User: The target is the Cupin 2 conserved barrel domain-containing protein from Candidatus Manganitrophaceae.

Target sequence: MPLSIRRWEKPGEPAQKVALEKELKAQGYQPEFWVDKPGTAYTHRKYPSETVLWILRGEAKITLGADTDTLRDGDRITLPPNTHYSLQVLGDKSLLWLIALKKKKK

Starting minibinder: SKEEEEKENREFLSVANEFLGEVLEAKAAGDSRKAKIATDELKDVIDAAPESAKKFGFEILKNL

Structure prediction before any mutation:
């Protein structure tokens, strides 16, 4: 499955938590902020809704099926509903990131 | 909204205080490597923080 990654395009303008959360809410997602220590690994995770994973600070390896890539400051990936992924925090600093599930309108 | 801004500030303070505590503990233990890593993590939190909180964060960094 090809990875739907959006790289950070503004070197010198570091990603800001509030701005990213505002963008996600405007797009209909509900973001939650997470901090994970080096070496943390999530294996075979999935969510029932379309989900955005967005890196604020740090480095993480993400795997979807046979495809693997590295996400760094400001990089985001969009996961279709019920897509299994694995993620591992890389480097020696904690990963600061957002997990945002698409809200369903009732 | 005000509730969202207050939530963001509390999240910043919570994470920043955790890393500041790690810096101080590592310095007290003489563990310069851990202190450096925790300082870099604190810088990452401050750099990502709301503008209203950045001045406070920079003051913390200056006193380390």
């Amino acid at each position: 499955m090809p990875l739907s990654i959006r790289r950070w395009e503004k070197p010198g303008e570091p990603a800001q938590k509030v701005a990213l959360e505002k963008e996600l809410k405007a797009q209909g997602y509900q973001p939650e902020f997470w901090v994970d220590k080096p070496g943390t690994a999530y294996t075979h995770r999935k969510y029932p809704s379309e989900t955005v994973l967005w890196i604020l600070r740090g480095e993480a390896k993400i795997t979807l099926g046979a495809d693997t890539d590295t996400l760094r400051d400001g990089d985001r990936i969009t996961l279709p509903p019920n897509t299994h992924y694995s993620l591992q925090v890389l480097g020696d600093k904690s990963l600061l990131w957002l997990i945002a599930l698409k809200k369903k309108k009732k | 909204s005000k509730e969202e801004e207050e939530k963001e500030n509390r999240e910043f303070l919570s994470v920043a205080n955790e890393f500041l505590g790690e810096v101080l503990e590592a310095k007290a233990a003489g563990d310069s490597r851990k202190a450096k890593i925790a300082t870099d993590e604190l810088k990452d939190v401050i750099d990502a923080a709301p503008e209203s909180a950045k001045k406070f964060g920079f003051e913390i960094l200056k006193n380390l």

Reply: All structures and binding outcomes here are computational predictions, and none has been measured.

User: In the first round, what is the expected effect of E4D on binding?

Reply: It is expected to diminish binding. Glu4, in the binder's first helix, only grazes the target's Lys25, and with Asp the complex is no longer placed reliably. The shorter acid may reach that lysine less easily, though so faint a contact explains little. The starting design stays.

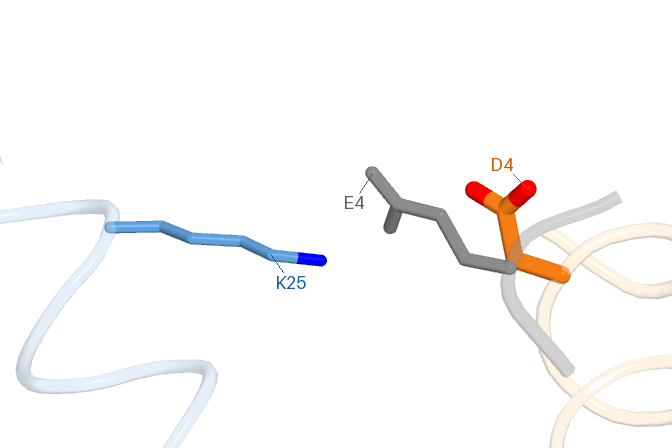
E4D overlaid on the earlier design's pose near the target's Lys25, with the old side chain gray, the new one orange and target residues blue. In every panel, a dashed line is a polar contact in that particular model; the text follows the consensus of the predictions, so the two can differ.

User: Does E18H favour or disfavour binding?

Reply: It favours binding in the model. The binder's Glu18, also in helix 1, brushes the target's Lys37. His18 has no lasting contact, and the binder's Glu22 loses its salt bridge to Lys37, so the contacts don't explain the gain. The E18H design becomes the running best.

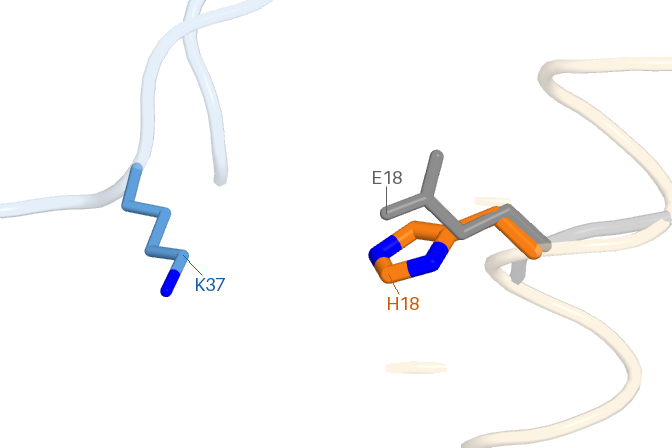
E18H with the target's Lys37.

User: Is there any binding benefit from V45L?

Reply: No benefit or harm is predicted. Val45, in the binder's second helix, lies just within reach of the target's Leu96, while the larger Leu rests against both Leu96 and Phe33. This hydrophobic strand surface seems to accept the extra bulk without rewarding it. Val45 stays.

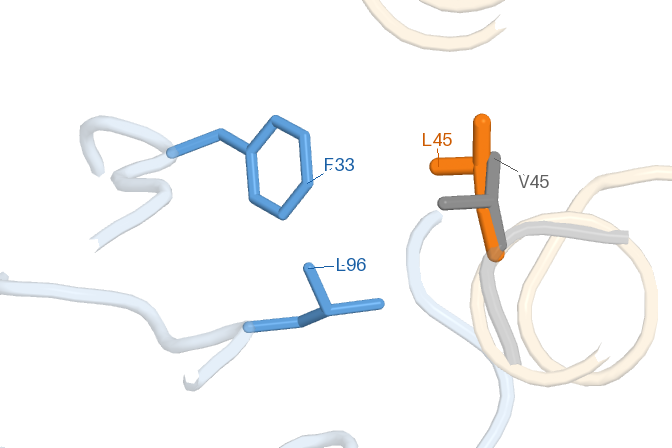
V45L with the target's Phe33 and Leu96.

User: If we make E4D/H18Y/V45L, do we lose affinity?

Reply: Yes, predicted affinity falls sharply, and no dependable binding position emerges. In the running best, the binder's Glu4 forms a salt bridge with the target's Lys25, which Asp might struggle to keep. E4D already hurt alone and V45L was neutral, but the share due to Tyr18 is unknown. None is kept.

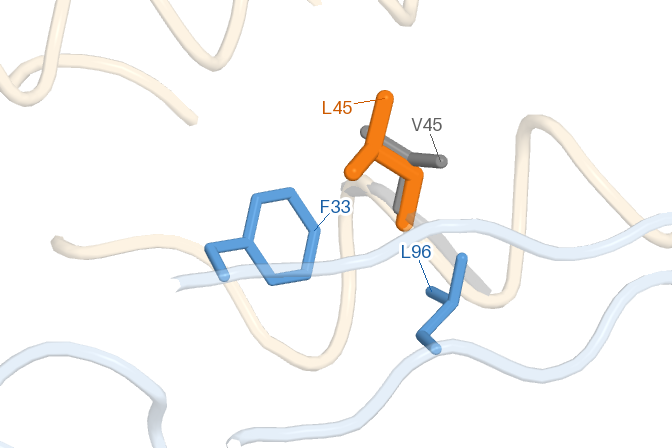
V45L, one of this round's mutations, with the target's Phe33 and Leu96.

User: What's the likely effect of D47E?

Reply: Likely a large loss in binding. The binder's Asp47, in helix 2, lies against the target's Arg57 and forms a salt bridge with it, with backbone hydrogen bonds to Gln16 and Arg57. Glu keeps the charge, yet the predicted arrangement becomes uncertain. Its extra length may be awkward in this particular design's contact network. Asp47 stays.

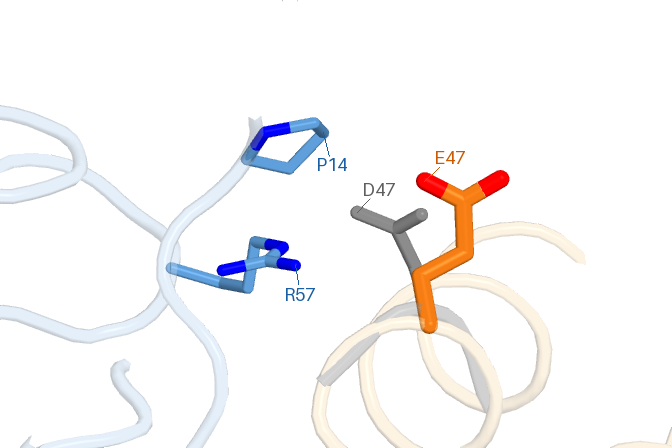
D47E with the target's Pro14 and Arg57.

User: Imagine the running best with E8A/I37Y/A49L. How would its affinity compare?

Reply: Predicted affinity is much lower, with no convincing docked structure. Ala cannot replace the salt bridge from the binder's Glu8 to the target's Lys17, and offers less to pack against Val18. Tyr adds bulk where the binder's Ile37 meets the target's Asp92, and Leu enlarges a binder loop residue that skims the target's Gln16. Any of these could contribute, and all are dropped.

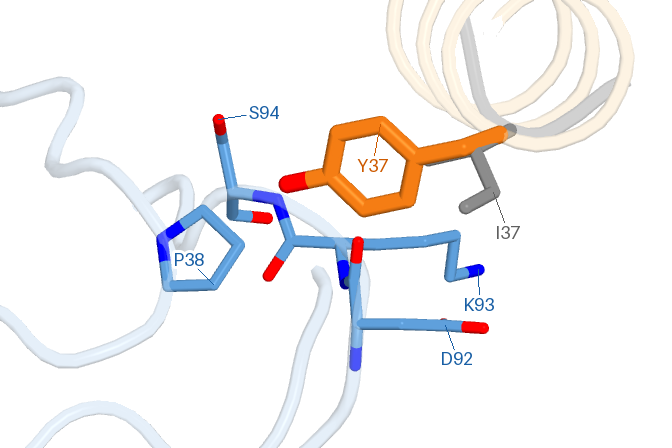
I37Y overlaid on the earlier design's pose, with the target's Pro38, Asp92, Lys93 and Ser94.

User: What should we expect from E11A/D44E/A49P?

Reply: Binding is expected to diminish greatly, and the model cannot settle on a complex. The binder's Glu11 pairs with the target's Lys17, which Ala cannot do. Its Asp44 pairs with the target's Lys93 and leans on Arg57, a fit that Glu could disturb. Pro also constrains the binder's loop. The effects can't be separated, and the running best stands.

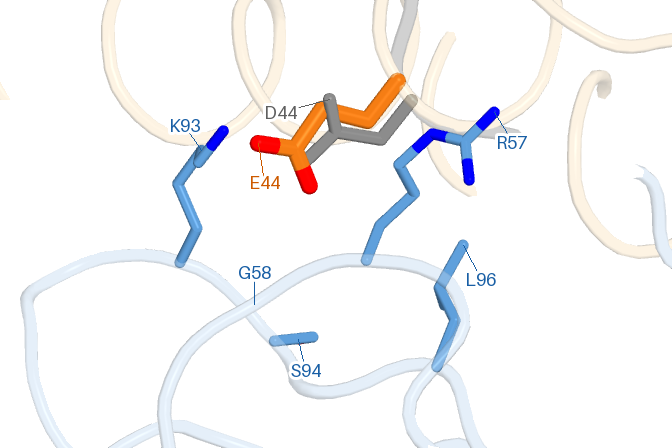
D44E overlaid on the earlier design's pose, with the target's Arg57, Gly58, Lys93, Ser94 and Leu96.

User: Does A49N work for or against binding?

Reply: It strongly favours binding in the prediction. Where the binder's Ala49 hardly reached the target's Gln16, Asn packs against Lys17. The binder's Pro50 shifts from the target's Val18 to Gln16, while its Asp47 gives up the Arg57 salt bridge and the backbone hydrogen bond to Gln16. Asn, common in turns, may let the loop between helices 2 and 3 sit more comfortably. It joins His18 in the running best.

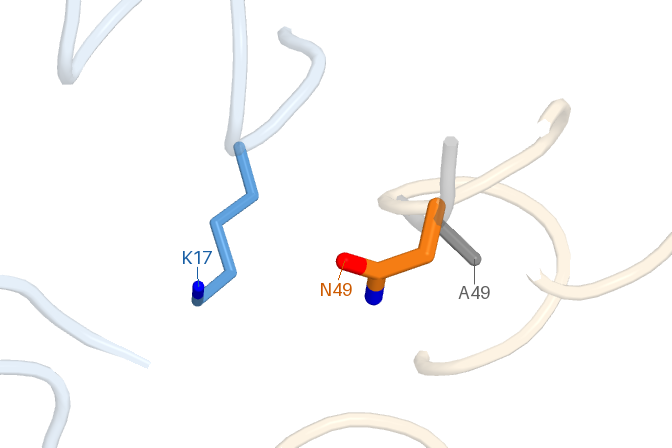
A49N with the target's Lys17.

User: Any benefit from E4Y/E8N/D47E?

Reply: Yes, a predicted benefit. The binder's Tyr4 replaces a salt bridge to the target's Lys25 with packing on Lys25 and Glu21, and hydrogen-bonds to Glu21. Asn8 trades the salt bridge to the target's Lys17 for a hydrogen bond, removing a negative charge near Glu21. Glu47 restores the salt bridge to the target's Arg57 and touches Pro14. Elsewhere, the binder's Lys7 pairs with the target's Glu32, and its Asn49 leaves Lys17.

No single mutation can take the credit, but D47E, so damaging earlier, evidently depends on its surroundings. All three enter the running best.

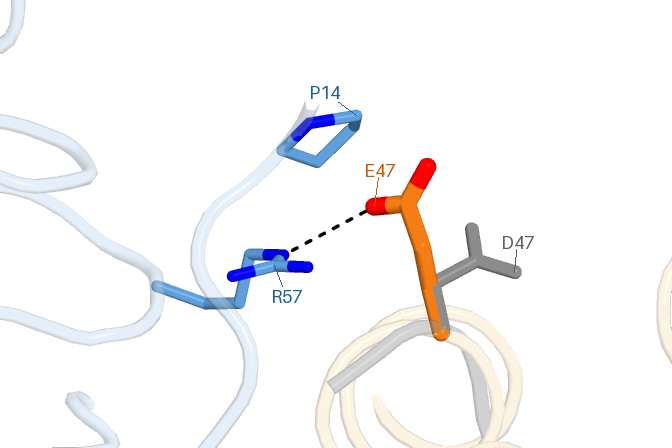
D47E, one of this round's mutations, with the target's Pro14 and Arg57.

User: Do we lose affinity with D44E alone?

Reply: Yes, modelled affinity drops steeply, and the binder has no well-defined placement. Its Asp44, in helix 2, rests on the target's Arg57 and forms a salt bridge with Lys93. Since Glu has the same charge, the shorter side chain probably fits this spot better. Asp44 is retained.

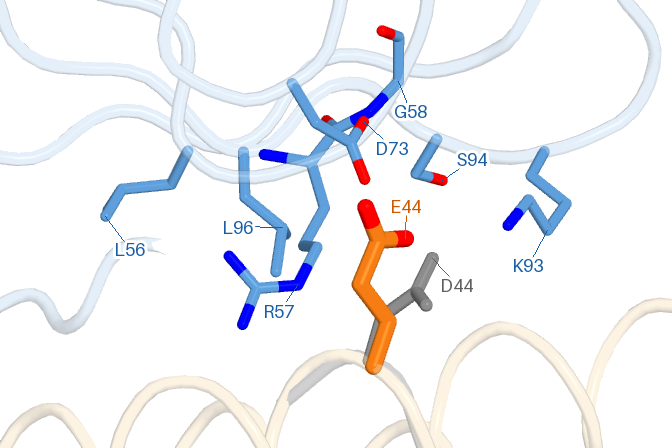
D44E overlaid on the earlier design's pose, with the target's Leu56, Arg57, Gly58, Asp73, Lys93, Ser94 and Leu96.

User: What is V15M likely to do?

Reply: It is likely to weaken binding. The binder's Val15, in helix 1, packs against the target's Val35, and Met extends to Phe33 and Leu96 as well. The binder's Asn49 regains the target's Lys17, but its Phe19 loses Val35 and its Val45 loses Leu96. The longer side chain seems to displace its neighbours from the hydrophobic patch. Val15 stays.

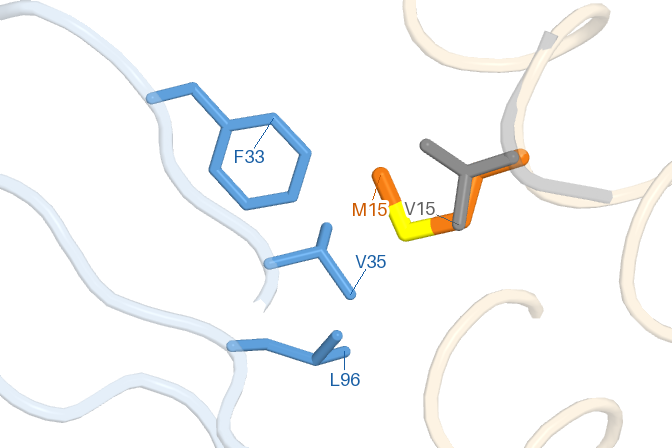
V15M with the target's Phe33, Val35 and Leu96.

User: How would a version differing only by N8Q compare?

Reply: Its predicted affinity is roughly unchanged. The binder's Gln8 keeps Asn's hydrogen bond to the target's Lys17, adds one to Glu21 and touches Val18, and its Asn49 meets Lys17 again. However, the binder's Tyr4 stops packing on Glu21, and its Lys7 loses the salt bridge to the target's Glu32. Gains and losses appear to cancel, so Asn8 remains.

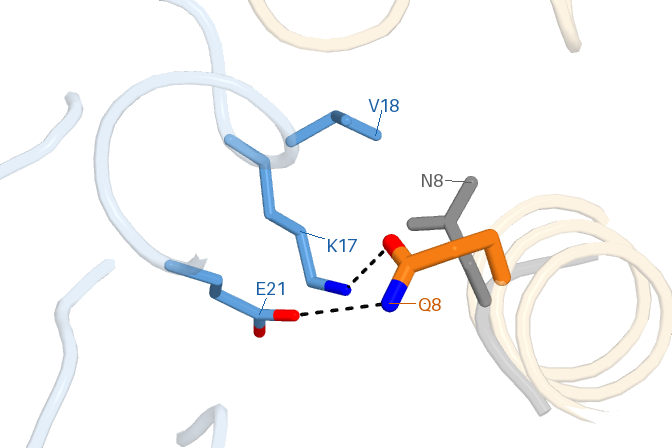
N8Q with the target's Lys17, Val18 and Glu21.

User: What is the expected effect of E11F/I37L/D44N?

Reply: It is expected to diminish binding severely, leaving the docking unresolved. The binder's Glu11 lies against the target's Phe33 and pairs with Lys17, despite the nearby acids Glu21 and Glu32. Phe11 cannot make that salt bridge, nor can Asn44 make the one to the target's Lys93, while Leu37 reshapes the contact with Asp92. Lost charge pairing is a plausible but unproven cause. None is carried forward.

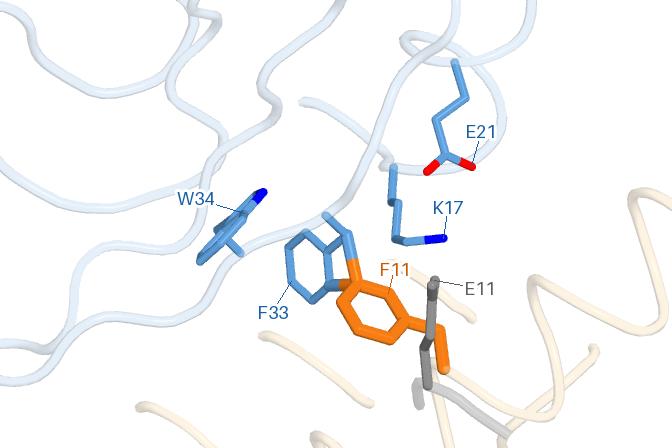
E11F with the target's Lys17, Glu21, Phe33 and Trp34.

User: Does Y4F/E11M/E41I favour or disfavour binding?

Reply: It heavily disfavours binding in the model, which finds no trustworthy complex. On the binder, Phe4 lacks the hydroxyl that bonds to the target's Glu21, and Met11 lacks the charge for Lys17. Ile41 removes an acid in helix 2 that lies along the target's Lys93 and hydrogen-bonds to Ser94, including its backbone. Each strips out a polar interaction, so the blame can't be assigned. The running best is unchanged.

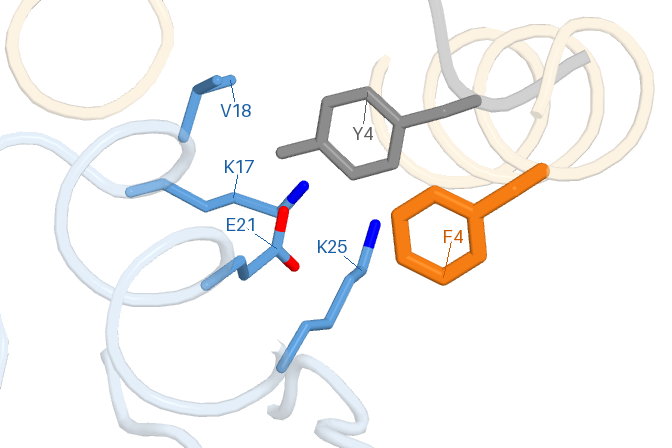
Y4F with the target's Lys17, Val18, Glu21 and Lys25.

User: Is there a binding benefit from E47M?

Reply: The prediction shows neither benefit nor harm. The binder's Glu47 packs on the target's Pro14 and Arg57 and forms a salt bridge with the arginine, whereas Met makes only a backbone hydrogen bond to Arg57. That salt bridge therefore looks dispensable in this design. Glu47 stays.

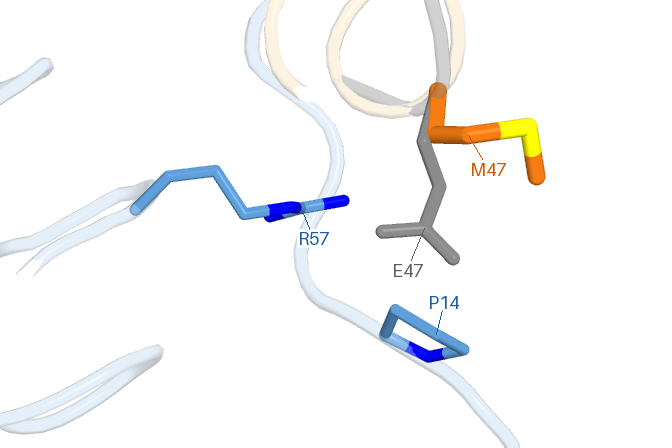
E47M with the target's Pro14 and Arg57.

User: If we make F19Y/D44R/V45A, does affinity drop?

Reply: Yes, computed affinity falls a long way, and no credible binding mode remains. The binder's Arg44 would bring positive charge up to the target's Arg57 and Lys93. Tyr adds a hydroxyl where the binder's Phe19 meets the target's Val35 and Ser94, and Ala45 offers less to Leu96. Repulsion is a reasonable suspect, though it isn't tested alone. All three are discarded.

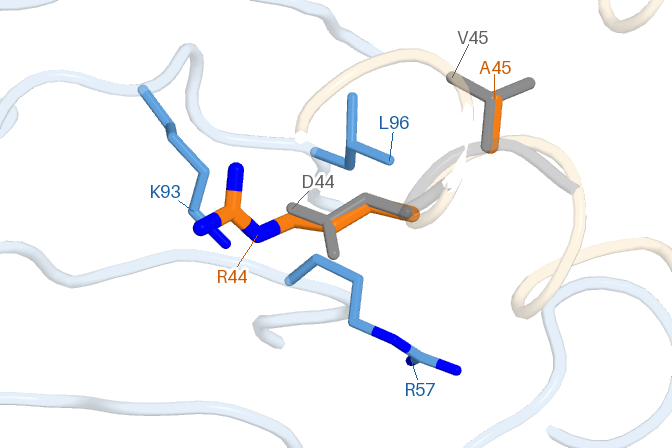
D44R and V45A overlaid on the earlier design's pose, with the target's Arg57, Lys93 and Leu96.

User: What's the likely effect of E11I/R33K/E47Y?

Reply: Likely a major loss in binding, with the binder's position left in doubt. Its Ile11 cannot pair with the target's Lys17, Lys33 replaces an arginine that scarcely reaches the target's Asp92, and Tyr47 brings a ring to the target's Pro14 and Arg57. Since Met47 was tolerated, lost charge at 47 is probably not the whole explanation. None is adopted.

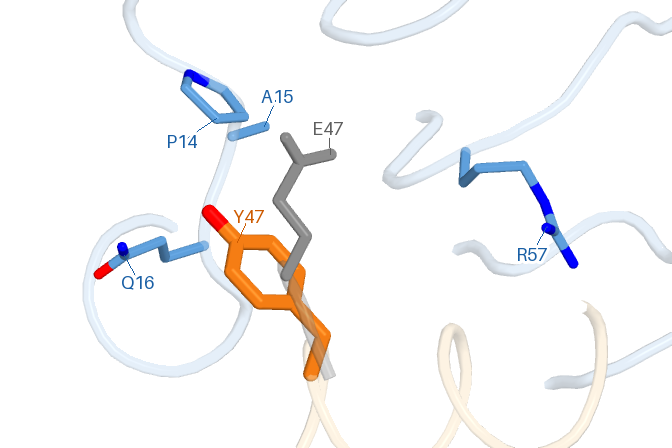
E47Y with the target's Pro14, Ala15, Gln16 and Arg57.

User: Which design is best overall, and what does this target want from a binder?

Reply: The best carries E4Y/E8N/E18H/D47E/A49N. It has a confidently modelled interface and is predicted to bind far better than the start.

Final sequence: SKEYEEKNNREFLSVANHFLGEVLEAKAAGDSRKAKIATDELKDVIEANPESAKKFGFEILKNL

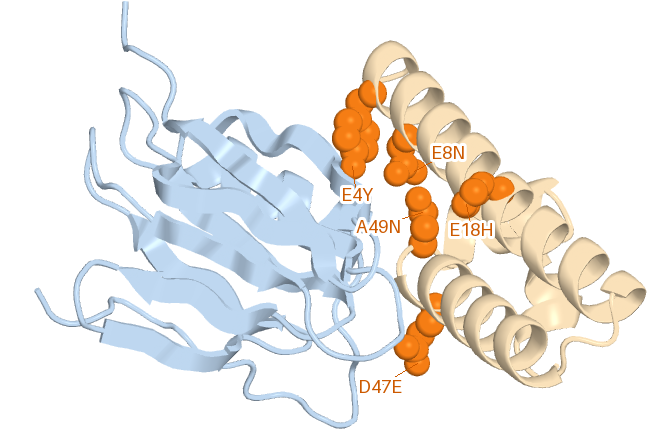
The final complex, with the target pale blue, the binder pale orange and side chains that differ from the start as orange spheres.

The predictions favour a compact hydrophobic centre surrounded by polar contacts. The binder's Val15, Phe19 and Val45 cover the target's Val35 and Leu96. Extra bulk is unhelpful there: Met15 hurts and Leu45 adds nothing.

Against the target's helix, they favour Tyr4 at Glu21 and Lys25, and Asn or Gln at binder position 8 for Lys17, though Tyr4 and Asn8 gained only as part of a combination. The binder's Lys7 pairs with the target's Glu32, and its Glu11 with Lys17. Every replacement of Glu11 fared badly, always alongside other mutations.

At the target's Asp92 to Ser94 loop and Arg57, the predictions favour keeping the binder's Ile37, Glu41 and especially Asp44, where even Glu is costly. Binder position 47 accepts Glu or Met in the final setting. Asn49 and His18 each help on their own, although neither holds a steady target contact in the final model.

Avoid lengthening Asp44, crowding the hydrophobic patch, shortening position 4 to Asp, or removing several polar contacts at once.